Reading the interface of a minibinder against FlgN

The target is the flagellar protein FlgN from a Bacillota bacterium. Its site is a long, mostly helical surface mixing hydrophobic and charged side chains.

Target sequence: METLNKGRLIDLLSRKLNLLNEVLAYSEEQRKLSYQDNPSKIDNLIESRAKCLEDLDKLEVVLKRSLNQMTEDCTDESGFCEKLIGLKNNIRNTLKQIIEVEKENKAKLLQERSRLQSKLQNVNQGRKGVAGYKANKGYSASGIFTDNKG

Starting binder, with four helices: DLRELIREIKEEQDPSLDISPALAYLSLMRKIAKLYRILRRAFDDDDGDLDEEDEELFEKLLREVVSSEPFDKYFLSLLRSRRRRGRDDDDDD

Computed backbone of the complex, before any changes:
Amino acid sequence: METLNKGRLIDLLSRKLNLLNEVLAYSEEQRKLSYQDNPSKIDNLIESRAKCLEDLDKLEVVLKRSLNQMTEDCTDESGFCEKLIGLKNNIRNTLKQIIEVEKENKAKLLQERSRLQSKLQNVNQGRKGVAGYKANKGYSASGIFTDNKG
Amino acid sequence: DLRELIREIKEEQDPSLDISPALAYLSLMRKIAKLYRILRRAFDDDDGDLDEEDEELFEKLLREVVSSEPFDKYFLSLLRSRRRRGRDDDDDD
Repeated sequence: METLNKGRLIDLLSRKLNLLNEVLAYSEEQRKLSYQDNPSKIDNLIESRAKCLEDLDKLEVVLKRSLNQMTEDCTDESGFCEKLIGLKNNIRNTLKQIIEVEKENKAKLLQERSRLQSKLQNVNQGRKGVAGYKANKGYSASGIFTDNKG
Repeated sequence: DLRELIREIKEEQDPSLDISPALAYLSLMRKIAKLYRILRRAFDDDDGDLDEEDEELFEKLLREVVSSEPFDKYFLSLLRSRRRRGRDDDDDD
């Protein structure tokens, strides 16, 4: 019984770490992309992260139950304590990395919002929306906001 | 001590973790990506004629994006929400 509970806890923490590593990988992949060049790929990466976060939310409920079932006098067998310490540290470090990468993704998001808002204000005298945007800047198909790179 | 380790893990674990702020933040990113997809279609298609659905969607998404403000505390709240209660922070949960 205790051995099954220890195995279950290790499994649940490993699943949490795997989900967080997926979130980190998607976030790092998005960091390398631009909204101008890869909007569909960014959209897909965002959807994948949302799914991971929803799965993590469900896992947290089950993980809390497993943690509450561990007794105060549970014995350390086969390096159980060492495995827990490793998982705890890896989860903490992965969370720190996710937060740092997401700060960069947020900075890009705010920059793009500002660019869109500014560009539309410049063309707002004639036609609203896409038509006014295109008439003012003459954007090419491959580089919708190319002047942002200068 | 194993008891102390389990206690530490419990403190870092929050089963009532509120993912709504993180999802709202990701939703804003997704809207901006969709705006650029519409713009790309418009510039790829013969002088940028959009059908009525894309024009309406573009204007709707742009209004939503302009009016939105993502905050760092919403994302951090998802990852560490209940452990920070009772700090020097004000009541912002």

Nothing here is measured: all structures and outcomes are computer predictions. Each variant is built from and compared with the reference, the best design so far. Substituted residues belong to the binder, and the partners they touch belong to the target.

1. Problem: Binder Leu17 has no steady partner, Tyr36 hydrogen-bonds to Glu112 and packs around Tyr35 and Pro39, Leu39 touches Tyr133, and Phe75 touches Ile99 and Glu102. Do L17Q, Y36G, L39I and F75Y make the binder stickier? Solution: No, it is predicted to be less sticky. No reliable pose emerges. Glycine removes a well-connected ring and may weaken helix 2, though any substitution could contribute.

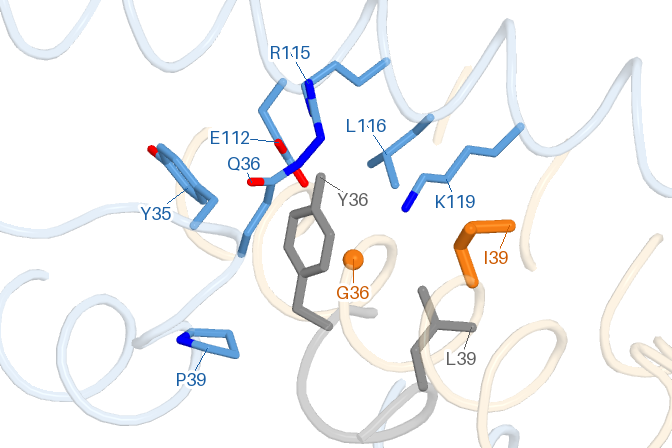
Y36G and L39I near target Tyr35, Pro39 and Glu112, with old side chains gray, new ones orange and target residues blue. Each close-up shows one of several predicted models, with close polar atoms joined by dashes; the text follows the consensus of the predictions, so the two can differ.

2. Problem: Loop residue Leu50 touches Val130, and Phe58 in helix 3 touches Gly129 and Val130. Do L50I and F58Y compromise recognition? Solution: No, predicted recognition improves, and this becomes the reference. Ile50 also reaches Ala131 and Lys134, while Tyr58 keeps the same partners. Isoleucine's branching may fit this patch better, but neither substitution is tested alone.

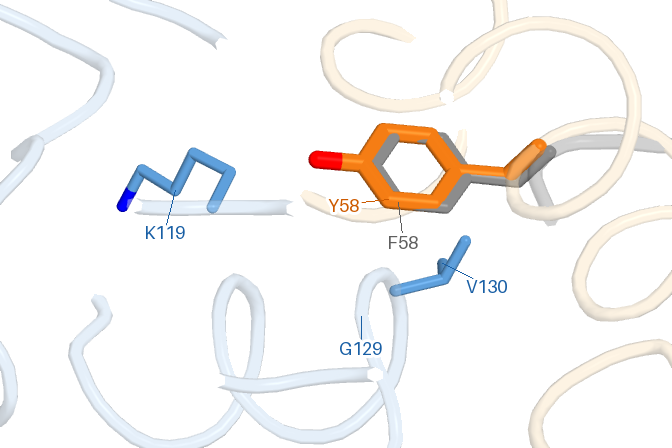
F58Y beside target Gly129 and Val130.

3. Problem: In helix 2, Ile19 touches Leu53, Glu54 and Asp57, and Phe43 touches Tyr133 and Lys137. Do I19P and F43A reduce affinity? Solution: No, predicted affinity seems steady, so the reference stays. Pro19 retains only Asp57, and Ala43 only Tyr133, suggesting that the lost packing matters little here.

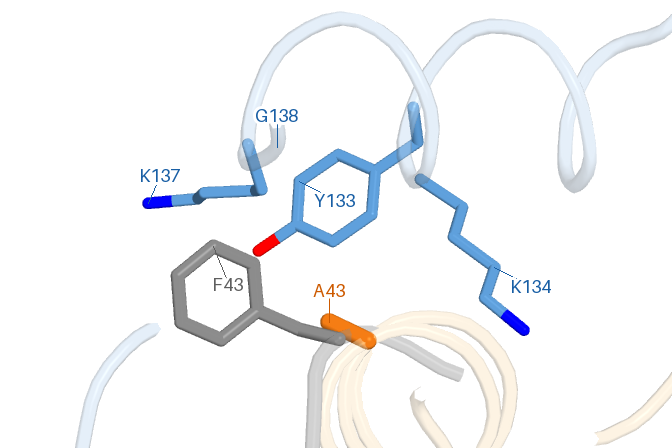
F43A near target Tyr133 and Lys137.

4. Problem: Leu5 touches Cys81, Leu84 and Ile85, Leu39 touches Val130 and Tyr133, Ile50 covers Val130, Ala131 and Lys134, and Glu59 touches Val123. With L5F, L39M, I50Q and E59S, does the binder become less sticky? Solution: Yes, far less sticky in the prediction. Phe5 trades Cys81 for Lys88, Met39 loses Val130, polar Gln50 disengages, and Ser59 only grazes Val123. Uncovering hydrophobic Val130 is a plausible cost.

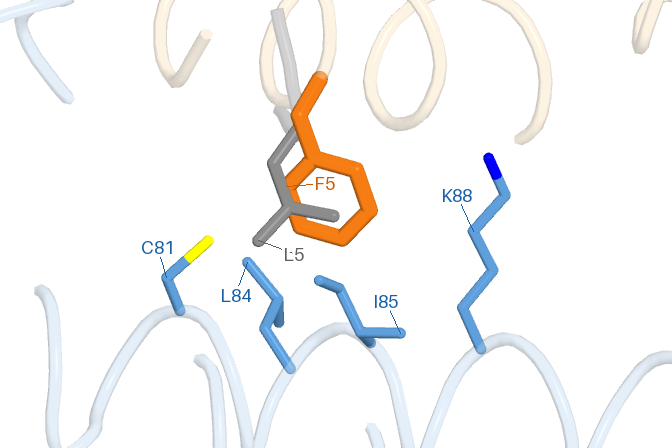
L5F among target Cys81, Leu84, Ile85 and Lys88.

5. Problem: Arg37 contacts Pro39 and Ser40 and pairs with Asp43, Leu39 touches Val130 and Tyr133, Ala42 grazes Val130 and Lys134, and Arg63 touches Leu120 and hydrogen-bonds to Asn124. Do R37N, L39R, A42L and R63Y make the binder stickier? Solution: No, it is modelled as less sticky. Asn37 lacks the salt bridge, and Leu42 and Tyr63 find no lasting partners. Arg39 swaps hydrophobic packing for a probably repulsive approach to Lys119.

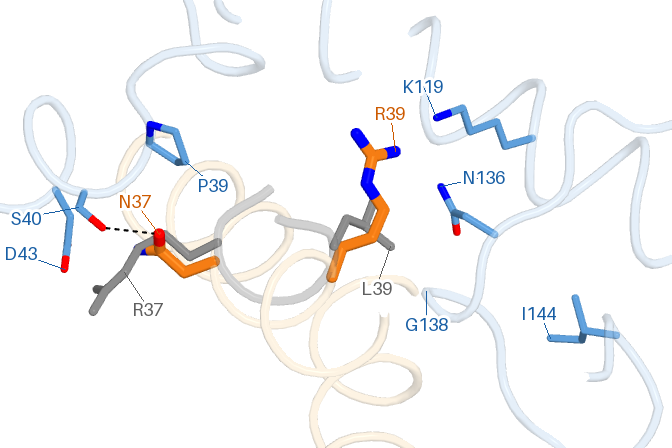
R37N and L39R near target Ser40, Asp43 and Lys119.

6. Problem: Gln13 contacts Lys16 and Leu63, Tyr25 touches Lys106 and Leu109, Met29 touches Ile46, Asn105 and Leu109, and Phe43 touches Tyr133 and Lys137. Do Q13N, Y25F, M29Q and F43E compromise recognition? Solution: No, computed recognition improves, giving a new reference. Asn13 only brushes Lys16, and Phe25 keeps its partners. Gln29 hydrogen-bonds to Gln30 and Tyr35, while Glu43 hydrogen-bonds to Tyr133 and pairs with Lys137. These polar matches may explain the shared gain.

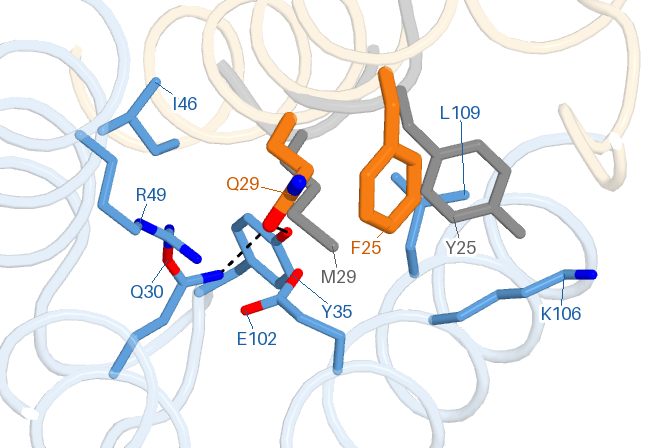
M29Q and Y25F near target Gln30, Tyr35, Lys106 and Leu109.

7. Problem: Arg37 touches Pro39 and pairs with Asp43, while Arg82 and Arg85 in helix 4 lack steady partners. Do R37M, R82I and R85L reduce affinity? Solution: No, predicted affinity seems to increase, and all three carry forward. Met37 packs against Pro39, Ser40 and Asp43, Ile82 against Leu95, Lys96 and Ile99, and Leu85 against Lys88 and Arg92. Hydrophobic side chains probably suit this basic helix better, since they can lie along lysine and arginine stems without repulsion.

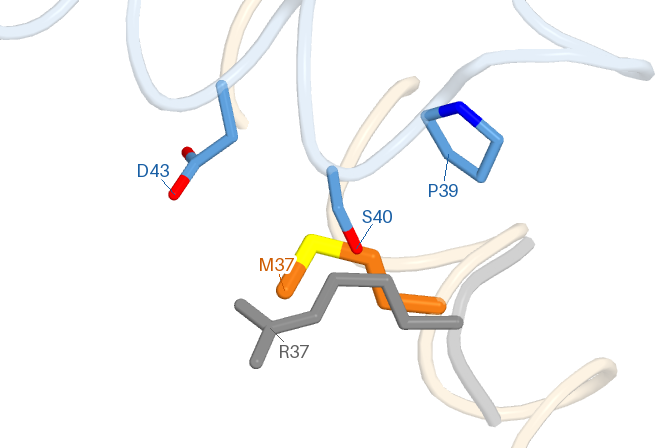
R37M beside target Pro39, Ser40 and Asp43.

8. Problem: Glu8 pairs with Lys88, Pro15 grazes Glu60, Leu26 touches Ile46, Arg49, Ala50 and Leu53, and Phe71 touches Lys106, Leu109 and Leu110. With E8Q, P15V, L26F and F71I, does the binder become less sticky? Solution: No, it is predicted to be about equally sticky, and the reference stands. Gln8 loses the salt bridge, Val15 makes no steady contact, and Ile71 loses Leu110. Phe26 keeps every partner, so this patch apparently accepts a larger hydrophobe.

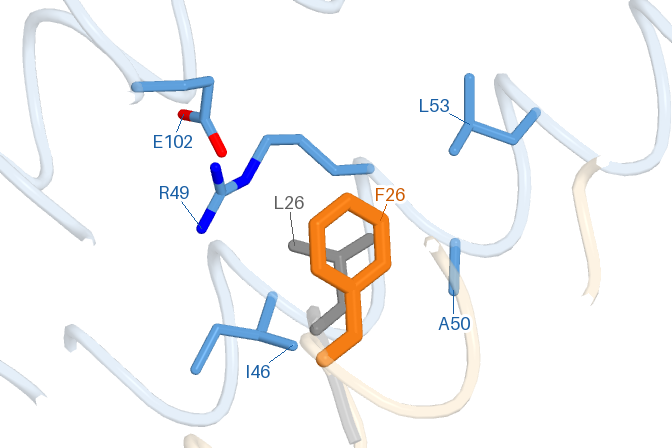
L26F against target Ile46, Arg49, Ala50 and Leu53.

9. Problem: Ile19 touches Leu53 and Asp57, Arg30 pairs with Asp43 and Glu47, Phe71 packs around Leu109, and Asp72 pairs with Lys106. Do I19L, R30L, F71K and D72I make the binder stickier? Solution: No, it is computed to be far less sticky. Its placement becomes uncertain. Leu30 and Ile72 cannot form salt bridges, and Lys71 puts charge where a ring lay, so several causes are plausible.

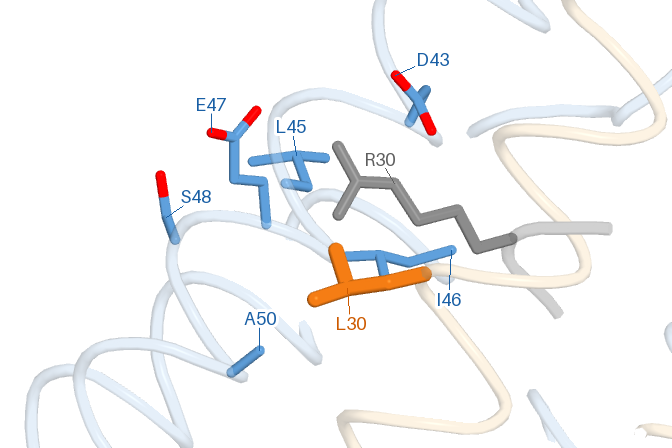
R30L near target Asp43 and Glu47, with the variant laid onto the earlier design's pose.

10. Problem: Leu28 touches Leu109, Lys34 grazes Asp43, Arg40 hydrogen-bonds to the backbone of Gln36 and Asp37, and Arg63 contacts Leu120 and Asn124. Do L28K, K34M, R40P and R63H compromise recognition? Solution: Yes, predicted recognition is badly compromised. Lys28 only skims Leu109, and the others hold no steady contact. Proline cannot donate hydrogen bonds and may also distort helix 2.

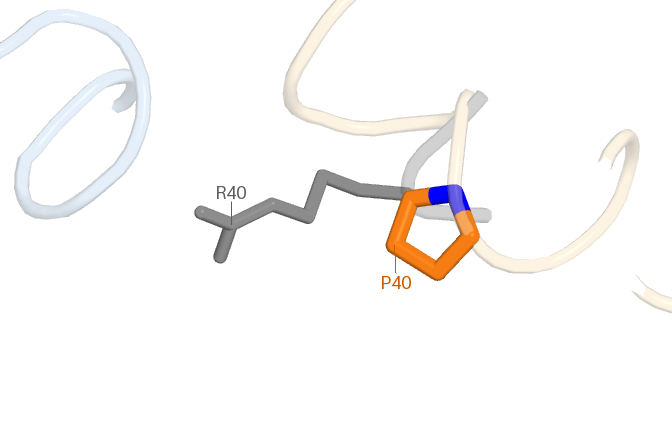
R40P, with the old binder laid onto the new pose and no target residue near enough to draw.

11. Problem: Leu62 touches Leu116, Lys119 and Leu120, and Leu79 touches Ile99. Do L62A and L79Q reduce affinity? Solution: No, modelled affinity seems steady, and the reference remains. Both replacements make only marginal contact. Binder Val65 now touches target Leu116, perhaps compensating.

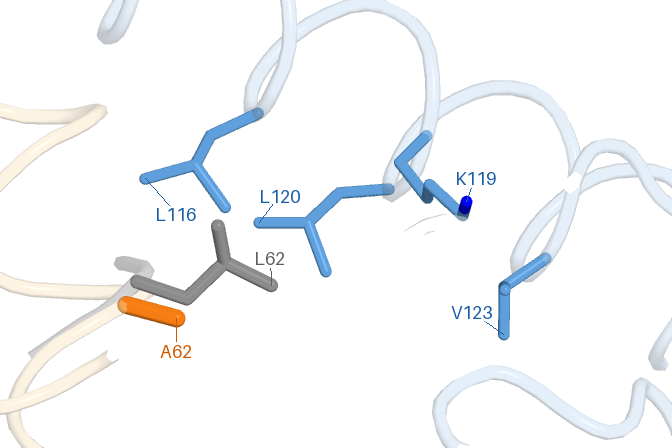
L62A near target Leu116, Lys119 and Leu120.

12. Problem: Leu26 covers the Ile46 patch, Gln29 hydrogen-bonds to Gln30, Arg30 pairs with Asp43 and Glu47, and Leu35 touches Leu116. With L26E, Q29L, R30N and L35W, does the binder become less sticky? Solution: Yes, it is expected to be far less sticky. The model cannot place it confidently. Charge on a hydrophobic patch, lost polar bonds and tryptophan's bulk could each disrupt helix 2's fit.

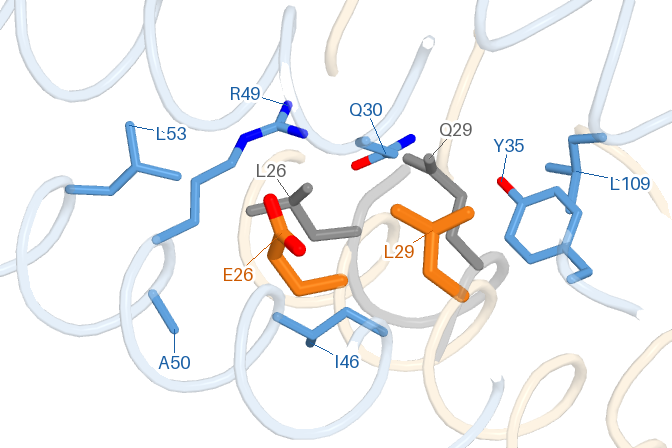
Q29L and L26E near target Gln30, Ile46 and Ala50.

13. Problem: Leu2 touches Cys74, Thr75 and Phe80, and Ala33 touches Tyr35, Pro39, Ile42 and Asp43. Do L2D and A33V make the binder stickier? Solution: No, predicted stickiness is about equal, so neither is kept. Val33 retains its partners. Asp2 pairs with Lys6 but approaches like-charged Asp76, effects that may cancel.

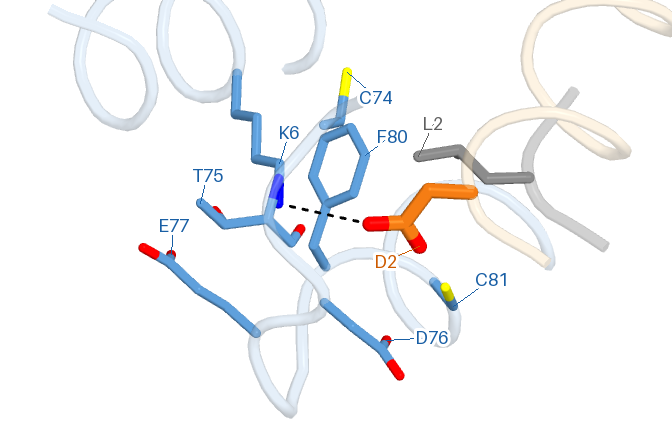
L2D near target Lys6, Asp76 and Phe80.

14. Problem: Leu5 touches Leu84 and Ile85, Asp18 has no steady partner, Arg40 hydrogen-bonds to the backbone of Gln36 and Asp37, and Glu43 contacts Tyr133 and Lys137. Do L5A, D18T, R40Q and E43A compromise recognition? Solution: No, predicted recognition improves, making this the reference. Gln40 keeps the Gln36 bond and packs against Pro39, and binder Ile6 reaches target Leu84. Both alanines make only glancing contact and Thr18 no steady one, so the contacts do not clearly explain the gain.

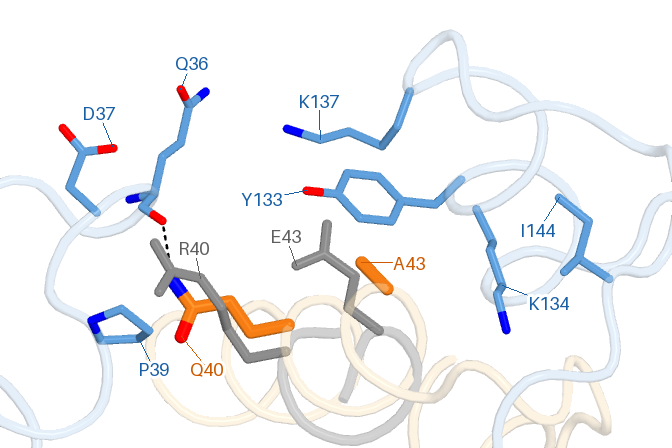
R40Q and E43A near target Gln36, Pro39 and Tyr133.

15. Problem: Leu26 touches Ile46, Arg49 and Ala50, Leu35 touches Leu116, Asp46 has no steady partner, and Phe75 touches Ile99, Glu102, Lys103 and Lys106. Do L26A, L35H, D46Y and F75Y reduce affinity? Solution: Yes, predicted affinity seems to fall sharply. No dependable pose remains. Shrinking binder position 26 and adding polarity at 35 and 75 may weaken hydrophobic packing.

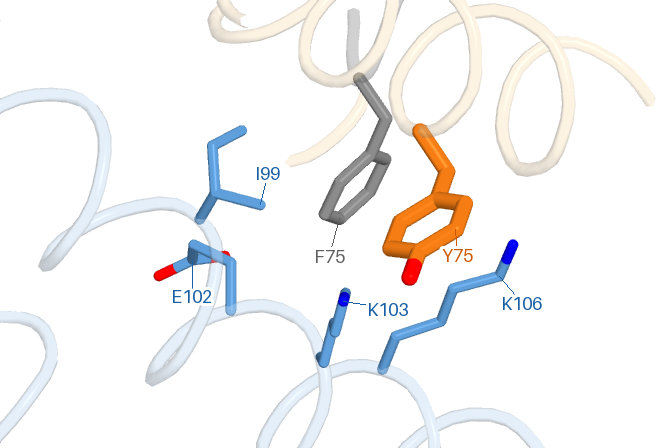
F75Y beside target Ile99, Glu102, Lys103 and Lys106.

16. Problem: Ile19 touches Leu53, Glu54 and Asp57, and Ile38 touches Val130. With I19P and I38L, does the binder become less sticky? Solution: Yes, it is predicted to be less sticky. Pro19 disengages, and Leu38 only grazes Val130. Since I19P was tolerated in variant 3, the cost may come from I38L or the changed background.

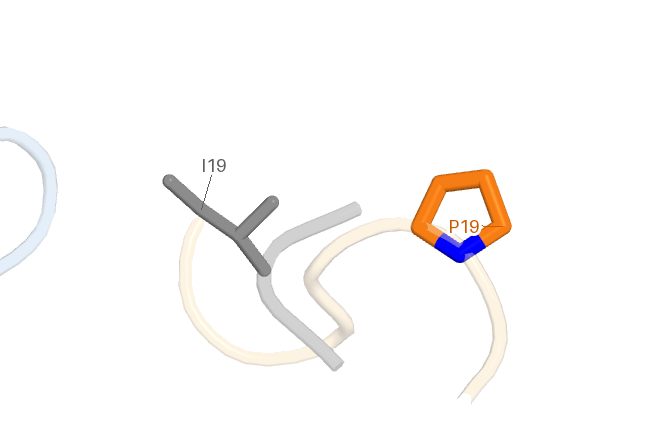
I19P, with the old binder laid onto the new pose and no target residue near enough to draw.

Variant 14 is the best overall, predicted to bind far better than the start. It combines the changes from variants 2, 6, 7 and 14.

Final binder: DLREAIREIKEENDPSLTISPALAFLSLQRKIAKLYMILQRAADDDDGDIDEEDEELYEKLLREVVSSEPFDKYFLSLLRSIRRLGRDDDDDD

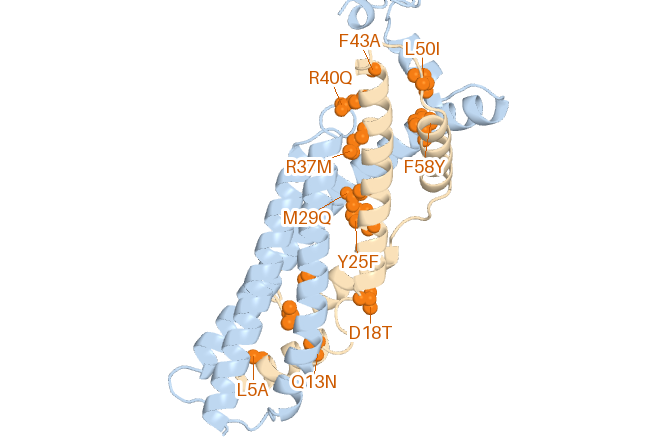
The final complex, with the target pale blue, the binder pale orange and side chains that differ from the start as orange spheres.

Because substitutions come in groups, single-position lessons remain inferences. The predictions favor a well-seated helix 2: leucine or phenylalanine at binder position 26 against target Ile46 and Ala50, Gln29 bonded to target Gln30, Arg30 facing target Asp43 and Glu47, and Tyr36 bonded to target Glu112. They also favor hydrophobic binder residues at 35 against target Leu116, at 38, 39 and 50 around target Val130, and at 75, 82 and 85 along the target helix from Lys88 to Lys106. Binder positions 5, 43 and 62 appear to tolerate alanine.

The predictions argue against uncovering those hydrophobic patches, placing positive charge beside the target's lysines, removing the salt bridges of binder Arg30, and putting glycine or proline within the body of helix 2.